A tryptophan on a helical face of a Bacillota beta-lactamase is the landmark of this site, with aliphatic residues beside it and charged ones farther out. The binder is a 77-residue minibinder. Nothing here is measured in a lab: the structures are predicted, and each outcome reflects a computed assessment of the interface.

Target: MALELKKIAEHTYMIAGAVNIGVLINGDNCLLIDTGLDRQAGKQILTCLNHDGLTPKAIINTHSHADHFGGNAIIRQETGAKVYASPLEKAIIENPYLEPFYLFSAAPVKALKTRFLMAPASPVDGVLEPGTSTVAGFDVEIISLPGHSPGQIGVVTQDNICFTADAYFGESIIEKYGMPYTADVSAALSTLQALWQSDYAKYIPSHGDPAGKPTETILQNVSAIEKTLEQILKILDAGAQTREEILSAVITASDRKLDPVQYVLNHGAITACLSHLHKINKVEYVFNGGKMLWKTLSRQQACAPGG

Starting binder: MTAEEYRNLTVEEIRAKVAEQGKEQDLKSFYDFLDDEELLEKIKAQLKEIKDTDDPGTMLFMLEVFARRAAEEYQAR

This is the structural model for those sequences.
């Protein structure tokens, strides 16, 4: 299927797809915001840009999940475009093996070394920090959107259009799948509040439709996270349990399909939920019989000042 | 409105505030449950339990989160 370049504002465009790709245009030059899943996505992006007479000069990667940087290598090879990312995400973009390693906590089994977790490695030519930046002649503001991944960034264009990456997912995605993978729940909730408070002309998530005011979608994303946290606390009302027992109860209740990739993503997300609940003094852990058991704190202990 | 004022909203004040936010931000689901006293009492209790912030912006955000959750619960009934 041929990709289509869609105009959002004077200098801001996108290529819609499973992952929305930002395209900032100045004359015949463009800057890409993410590059899709793989080499084929990168080639399709190039075909689309060539049809419109555009030459990519730079790529900004919002974060290091495979479906965001997978086209980097082929686009860089074909055009010489320079790649930019935040410091933490650079490490994985240059070393994609780190993603399944990070999810599995060890040398991953073969089933985890797939294109869904490991995009082709890409050099990162420059590091982006939050704030105003000029990237290959394009004026942008880089904003920190941590949570989904630890170093995730968003891009605000000169047209005041905010590319929000995976800080929130579109309504249909949340309705179908519930809480998305989240590496740091406390950060993700803070990021969602910051976006709720913001006032950009339009918001473009990597997964979902552009919107002028995504308040309802943001609240839906928060609700999905909060529902998962409440589900975990309810599971723990039955008694102290291991992380794997909690995960099993969550998976079984939702009738989720499993394979090795989905398992480690759910395992990571549940772990992030437990970390958050611990930080806000709703759970604690104890060791018994060689198990690390999670349990709810009493109501009075949960209200203690945690700072 | 201060964070402490949010913690002490009455059910009637919550109903009014949720309706106001629904209108201002075009959040149609916020209207669906406004006659459900039980859900409004739940929001009141939830706001009162938030003691770790003095930021009224955070309290308004949480009010909207609780209203969205109430709307979802209402639709599930």
């Amino acid at each position: 299927m041929a990709l289509e370049l869609k105009k959002i504002a004077e200098h801001t465009y996108m290529i819609a797809g499973a992952v929305n790709i930002g395209v900032l245009i100045n004359g015949d030059n463009c800057l890409l915001i993410d590059t899709g899943l793989d080499r084929q996505a990168g080639k399709q992006i190039l075909t689309c840009l060539n049809h419109d007479g555009l030459t990519p000069k730079a790529i900004i990667n919002t974060h290091s999940h495979a479906d965001h940087f997978g086209g980097n290598a082929i686009i860089r090879q074909e055009t010489g475009a320079k790649v930019y990312a935040s410091p933490l995400e650079k490490a994985i973009i240059e070393n994609p093996y780190l993603e399944p390693f990070y999810l599995f906590s060890a040398a991953p089994v073969k089933a985890l070394k797939t294109r869904f977790l490991m995009a082709p490695a890409s050099p990162v030519d420059g590091v982006l920090e939050p704030g105003t930046s000029t990237v290959a002649g394009f004026d942008v503001e880089i904003i920190s959107l941590p949570g989904h991944s630890p170093g995730q960034i968003g891009v605000v264009t000169q047209d005041n259009i905010c590319f929000t990456a995976d800080a929130y997912f579109g309504e249909s995605i949340i309705e179908k799948y519930g809480m998305p993978y989240t590496a740091d729940v406390s950060a993700a909730l803070s990021t969602l509040q910051a976006l709720w408070q913001s006032d950009y002309a339009k918001y473009i998530p990597s997964h979902g439709d552009p919107a002028g005011k995504p308040t309802e979608t943001i609240l839906q994303n928060v609700s999905a996270i909060e529902k998962t946290l409440e589900q975990i606390l309810k599971i723990l009302d039955a008694g102290a349990q291991t992380r794997e027992e909690i995960l099993s109860a969550v998976i079984t209740a939702s009738d989720r399909k499993l394979d090795p990739v989905q398992y480690v993503l759910n395992h990571g997300a549940i772990t992030a939920c437990l970390s958050h609940l611990h930080k806000i003094n709703k759970v604690e852990y104890v060791f018994n019989g060689g198990k690390m058991l999670w349990k709810t704190l009493s109501r009075q202990q949960a209200c203690a000042p945690g700072g | 409105m201060t964070a402490e004022e949010y913690r002490n909203l009455t059910v009637e004040e919550i109903r009014a505030k949720v309706a106001e936010q629904g209108k201002e931000q075009d959040l149609k689901s916020f209207y669906d449950f406004l006659d459900d006293e039980e859900l409004l009492e739940k929001i009141k209790a939830q706001l009162k339990e938030i003691k770790d912030t003095d930021d009224p912006g955070t309290m308004l955000f949480m009010l909207e989160v609780f209203a969205r959750r109430a709307a979802e619960e209402y639709q599930a009934r």

That tryptophan is Trp196. Throughout, residues numbered above 77 are the target's, and the rest are the binder's. The binder's fifth helix runs from Trp196 past Leu219 and Val222 toward Glu230. Each round mutates the template, meaning the best design so far.

Round 1 combines L27M, K28R, E64K and E72K. Loop residue Leu27 rests against Thr215 and Glu216, and Lys28 grazes Glu216. On helix 5, Glu64 hydrogen-bonds to Trp196, while Glu72 hydrogen-bonds to Ser223 and pairs with Lys227. The variant scores below the template. Lys64 still touches Trp196 and Leu219 but lacks the hydrogen bond, Met27 keeps only Glu216, and Arg28 and Lys72 find no steady partner. The charge reversals are plausible causes, though neither is isolated.

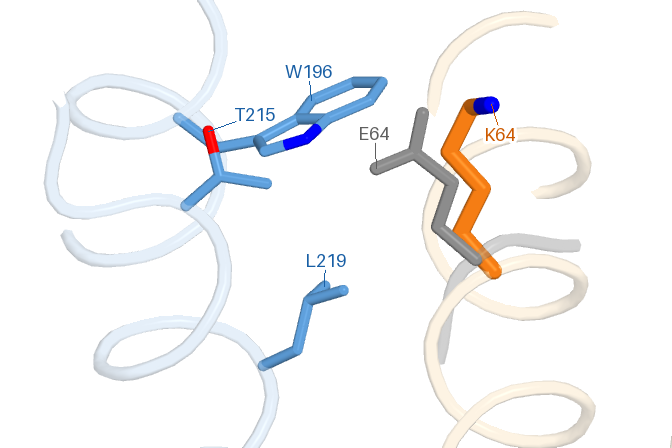
E64K beside target Trp196, Thr215 and Leu219, with the old side chain gray, the new one orange and the target's residues blue. Dashes in these pictures mark polar contacts in a single prediction; a bond that most other predictions lack is treated as absent in the text.

Round 2 makes E64P and R69F in helix 5. Glu64 lies against Trp196 and Leu219, and Arg69 hydrogen-bonds to Ser223 and forms a salt bridge with Glu230. This pair scores far below the template. No reliable binding arrangement emerges, so we can only infer that proline disturbs the helix, that phenylalanine suits the polar patch poorly, or both.

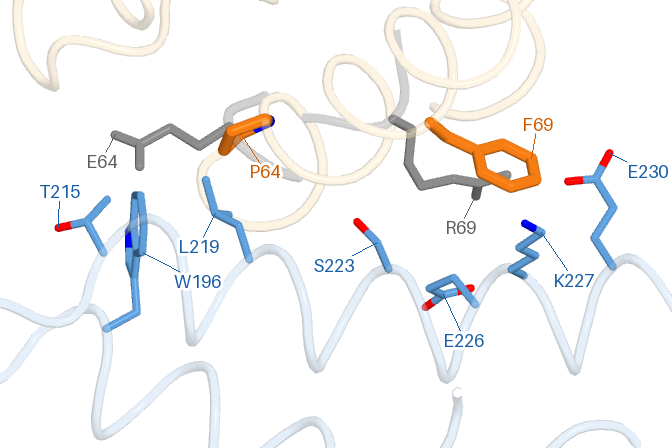
R69F and E64P, with target residues including Trp196, Leu219, Ser223 and Glu230.

Round 3 brings Q25K and Q46R. Gln25, in helix 2, hydrogen-bonds to Thr215, whereas Gln46, in helix 4, has no lasting contact. The result scores above the template, and both mutations carry forward. Lys25 only brushes Trp196, Lys213 and Thr215, and Arg69 loses its hydrogen bond to Ser223, but Arg46 gains a salt bridge to Glu230. That charge pairing may outweigh the losses, although the mutations are not tested separately.

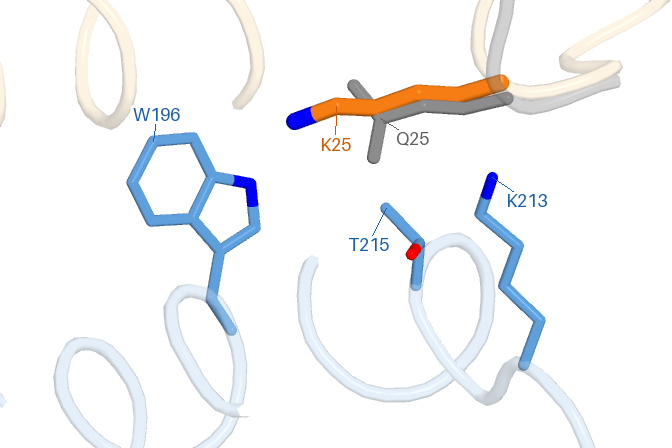
Q25K near target Trp196, Lys213 and Thr215.

Round 4 tests R69K alone. In the new template, Arg69 lies along Ser223 and Lys227 while pairing with Glu230. The lysine version scores far below it. The salt bridge survives, but the contacts with Ser223 and Lys227 disappear. Positive charge is apparently not enough here, and arginine's longer reach and broad, flat guanidinium group probably matter too.

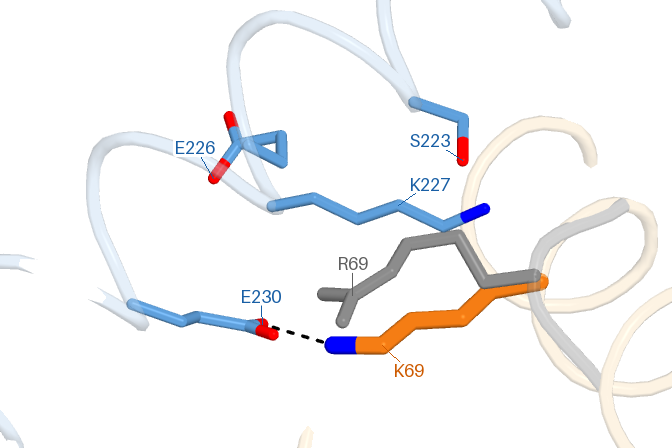
R69K among target Ser223, Glu226, Lys227 and Glu230.

Round 5 joins K25R to R69K, changing the lysine that skims Trp196 and Thr215 and the arginine that pairs with Glu230. Again the design scores far below the template. Arg25 settles against Trp196 and Thr215, but Leu27 loses Thr215 and Ser29 loses a hydrogen bond to Glu216. Lys69 keeps only its salt bridge, and the previous round suggests that this mutation is enough to explain the drop.

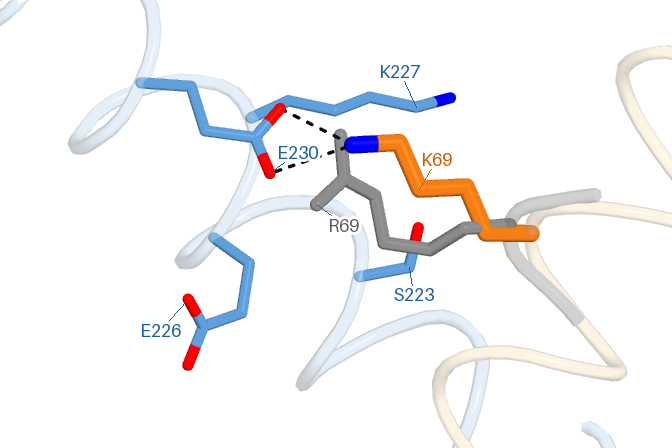
R69K in round 5, facing target Ser223, Glu226, Lys227 and Glu230.

Round 6 introduces F61Q in helix 5, where Phe61 nestles among Gln193, Trp196, Leu219 and Val222. The mutant scores far below the template, and its placement on the target is uncertain. A polar amide is probably a poor substitute for an aromatic ring on this largely hydrophobic patch.

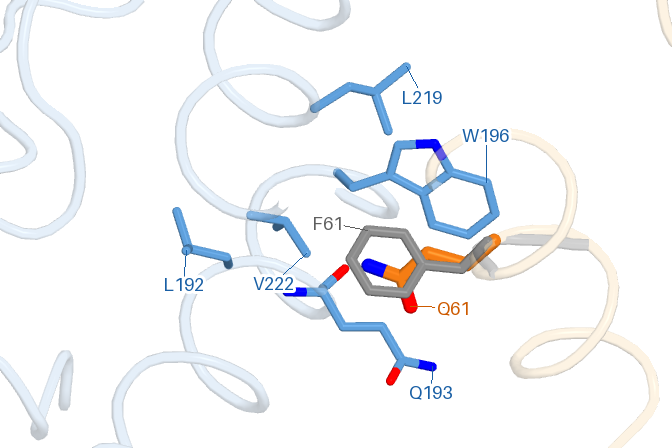
F61Q laid onto the earlier design's pose, with target Leu192, Gln193, Trp196, Leu219 and Val222.

Round 7 is R68Y, two turns along the same helix. Arg68 forms a salt bridge with Glu216 and leans on Leu219 and Gln220. Tyrosine scores above the template and is kept. It lies across Glu216, Leu219, Gln220 and Ser223, while neighbouring Arg69 regains its Ser223 hydrogen bond and adds a salt bridge to Glu226. The ring's broad fit and these gains seem to outweigh losing the Glu216 salt bridge and Phe61's contacts with Leu219 and Val222.

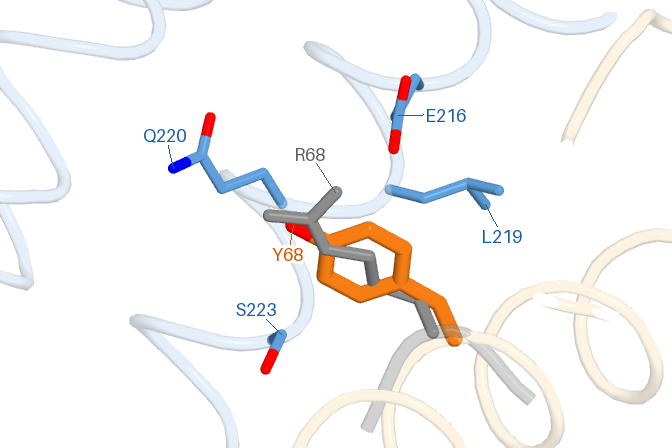
R68Y against target Glu216, Leu219, Gln220 and Ser223.

Round 8 applies Y68N and R69H. Tyr68 covers the stretch from Glu216 to Ser223, and Arg69 engages Ser223, Glu226 and Glu230. Together the mutations score far below the template. Asn68 touches only Leu219 and His69 only Lys227, and a new salt bridge from Glu49 to Arg299 does not compensate. Both replacements may be too short to span this surface.

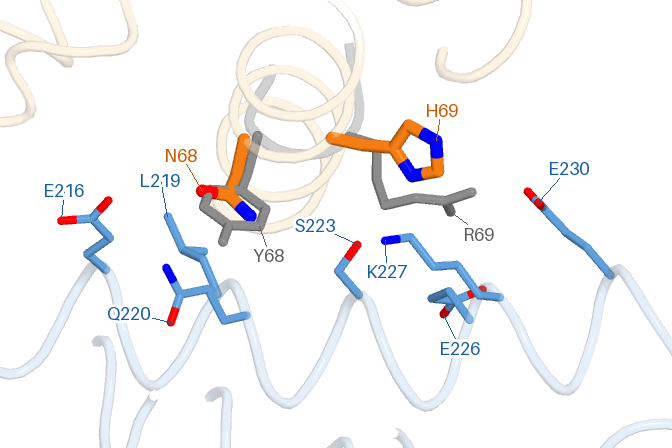
Y68N and R69H, with target residues including Leu219, Ser223, Lys227 and Glu230.

Round 9 tries L60Y, early in helix 5, where Leu60 sits against Trp196. This change scores below the template. Tyr60 still meets Trp196, and the distant Arg69 loses its salt bridge to Glu226. The local contacts do not explain the result.

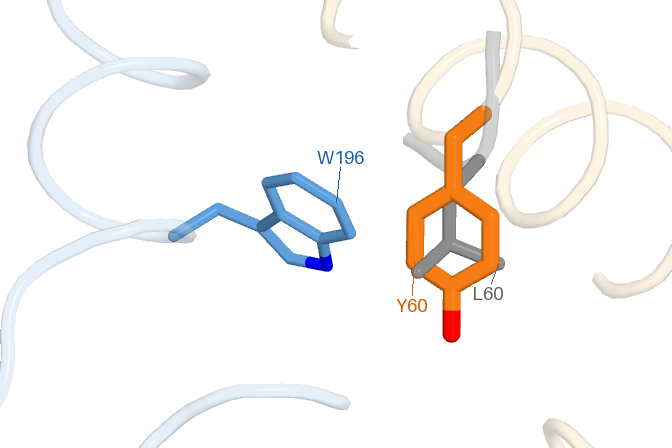
L60Y next to target Trp196.

Round 10 combines S29N, D55Y, G57W and R69W. Ser29 lightly contacts Glu216, Asp55 and Gly57 graze Gln193, and Gly57 also skims Trp196. Arg69 holds Ser223, Glu226 and Glu230. The combination scores far below the template, with no dependable model of the complex. Losing Arg69 is a likely contributor, but the added bulk near Gln193 could matter as well.

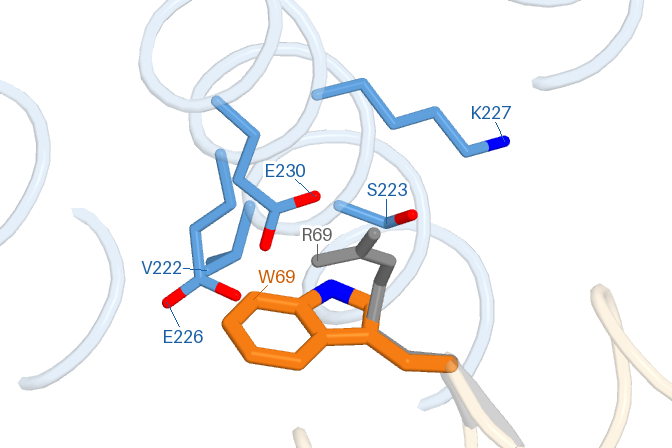
R69W laid onto the earlier design's pose, with target Val222, Ser223, Glu226, Lys227 and Glu230.

Round 11 makes L27E and V65A. Leu27 lies on Thr215 and Glu216, and Val65, in the middle of helix 5, meets Val222. The design scores far below the template. The binder shifts, Glu27 has no stable contact, and Ala65 scarcely reaches Leu219 and Val222. The hydrogen bonds from Glu64 to Trp196 and Arg69 to Ser223 also go. Repulsion from Glu216 and the smaller side chain at 65 could each contribute.

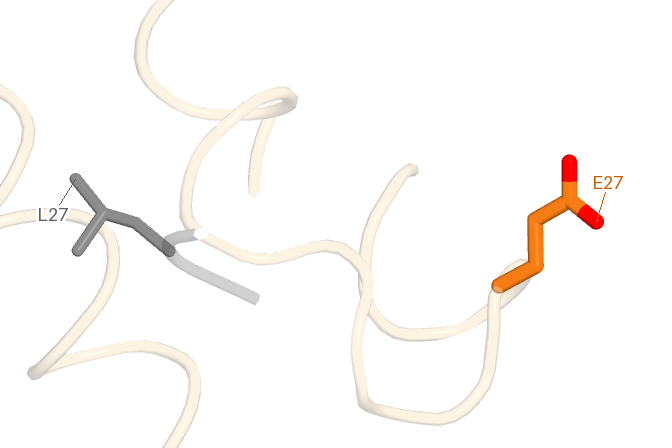
L27E, with the old binder laid onto the new pose and no target residue close enough to draw.

Round 12 pairs F66A with R69Y. Phe66 makes no regular contact with the target, while Arg69 bonds to Ser223 and the nearby glutamates. The variant scores below the template. Ala66 stays out of the interface, and Tyr69 touches Lys227 and hydrogen-bonds to Glu230. A neutral hydroxyl probably replaces only part of what arginine offers, though F66A might also affect the binder's fold.

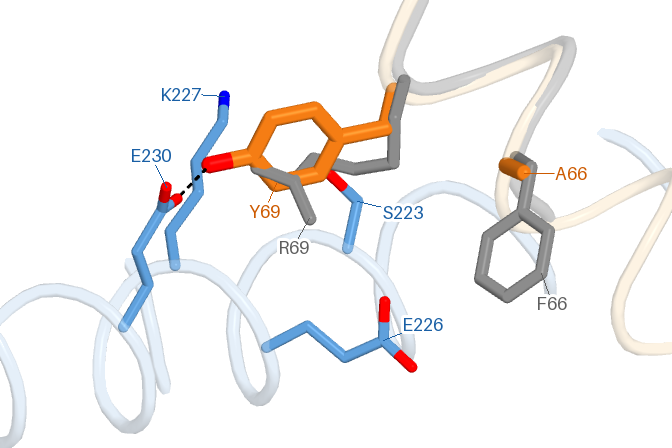
R69Y and F66A, shown with target Ser223, Glu226, Lys227 and Glu230.

Round 13 brings L27P and E64K, replacing the leucine on Thr215 and Glu216 and the glutamate that hydrogen-bonds to Trp196. These score below the template. Pro27 loses the loop's contacts, although Tyr31 gains a hydrogen bond to Glu216. Lys64 again touches Trp196 and Leu219, but its charged amine cannot accept a hydrogen bond from the indole NH. Either loss could account for the decline.

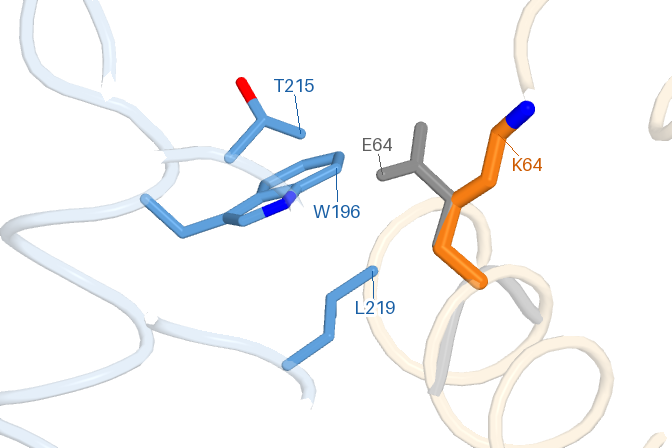
E64K in round 13, beside target Trp196, Thr215 and Leu219.

Round 14 changes only the loop leucine that rests on Thr215 and Glu216, with L27R. Arginine scores below the template. It keeps contact with Glu216 and even forms a salt bridge to it, but gives up Thr215, as do methionine, glutamate and proline here. Leucine's snug fit may be worth more than a charge pair that must compete with water.

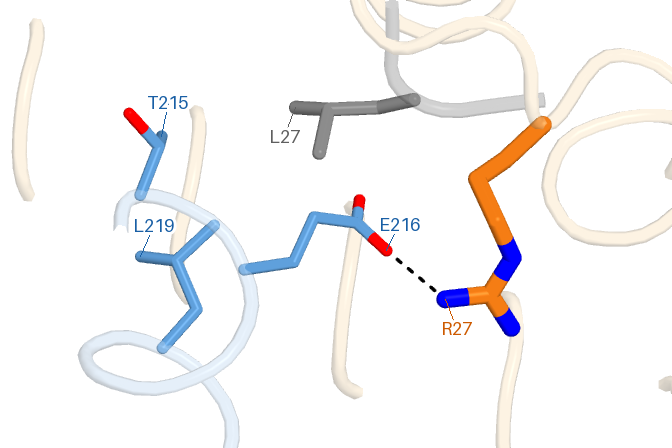
L27R near target Thr215, Glu216 and Leu219.

Round 15 combines D32N, G57Q, M62W and E64D. Asp32, in helix 3, has no steady partner on the target. In helix 5, Gly57 skims Gln193 and Trp196, Met62 just reaches Glu226, and Glu64 hydrogen-bonds to Trp196. The set scores above the template and is adopted. Trp62 now spreads over Leu189, Val222 and Glu226, and Asp64 preserves glutamate's contacts, while Asn32 stays clear and Gln57 touches only lightly. Phe61 gains Leu192 and Val222, Lys25 settles on Trp196, and Arg69 loses its Glu226 salt bridge. The extra surface covered by Trp62 is an attractive explanation, but no variant isolates it.

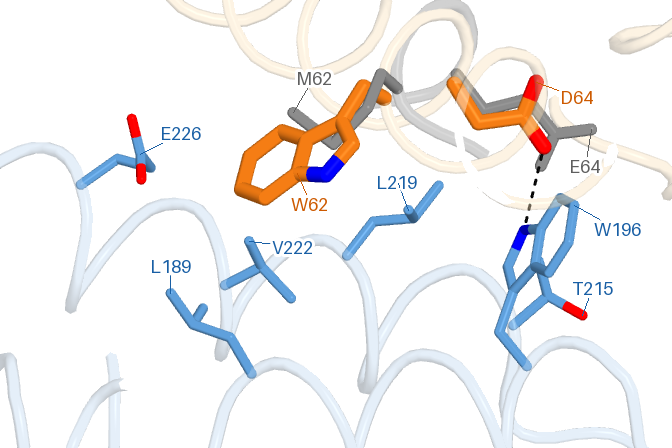
E64D and M62W, with target residues including Leu189, Trp196, Val222 and Glu226.

This design is the best overall and scores far above the start, with a confidently predicted interface. It carries Q25K, D32N, Q46R, G57Q, M62W, E64D and R68Y.

Final binder: MTAEEYRNLTVEEIRAKVAEQGKEKDLKSFYNFLDDEELLEKIKARLKEIKDTDDPQTMLFWLDVFAYRAAEEYQAR

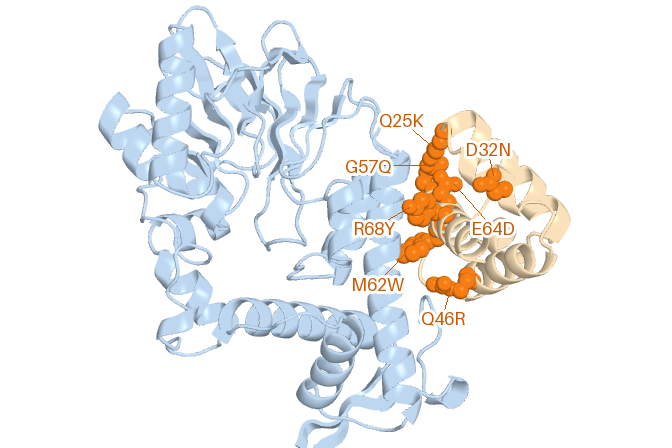
The final complex, with the target pale blue, the binder pale orange and side chains that differ from the start as orange spheres.

For this target, the predictions favor a helix that is hydrophobic at one end and charged at the other. Around Trp196 and Val222, they prefer aromatic Phe61 and leucine over tyrosine at 60. Val65, Trp62 and a carboxylate at 64 that accepts the hydrogen bond from Trp196 also fit, though their support comes from combined mutations. Farther along, the predictions favor a tyrosine ring at 68 and specifically arginine at 69, facing Ser223 and Glu230. In the best model, Arg46 joins that acidic patch, Glu72 pairs with Lys227, and Leu27 covers Thr215 and Glu216 from its loop.

The changes to avoid, by these predictions, are a polar side chain at 61 and the replacement of Leu27 or Arg69. Designs with lysine at 64 or 72, proline at 64 or alanine at 65 also fare poorly, though always alongside other mutations. Keeping or adding a salt bridge does not ensure stronger predicted binding, since the side chain's fit along the target's helices appears to matter as well.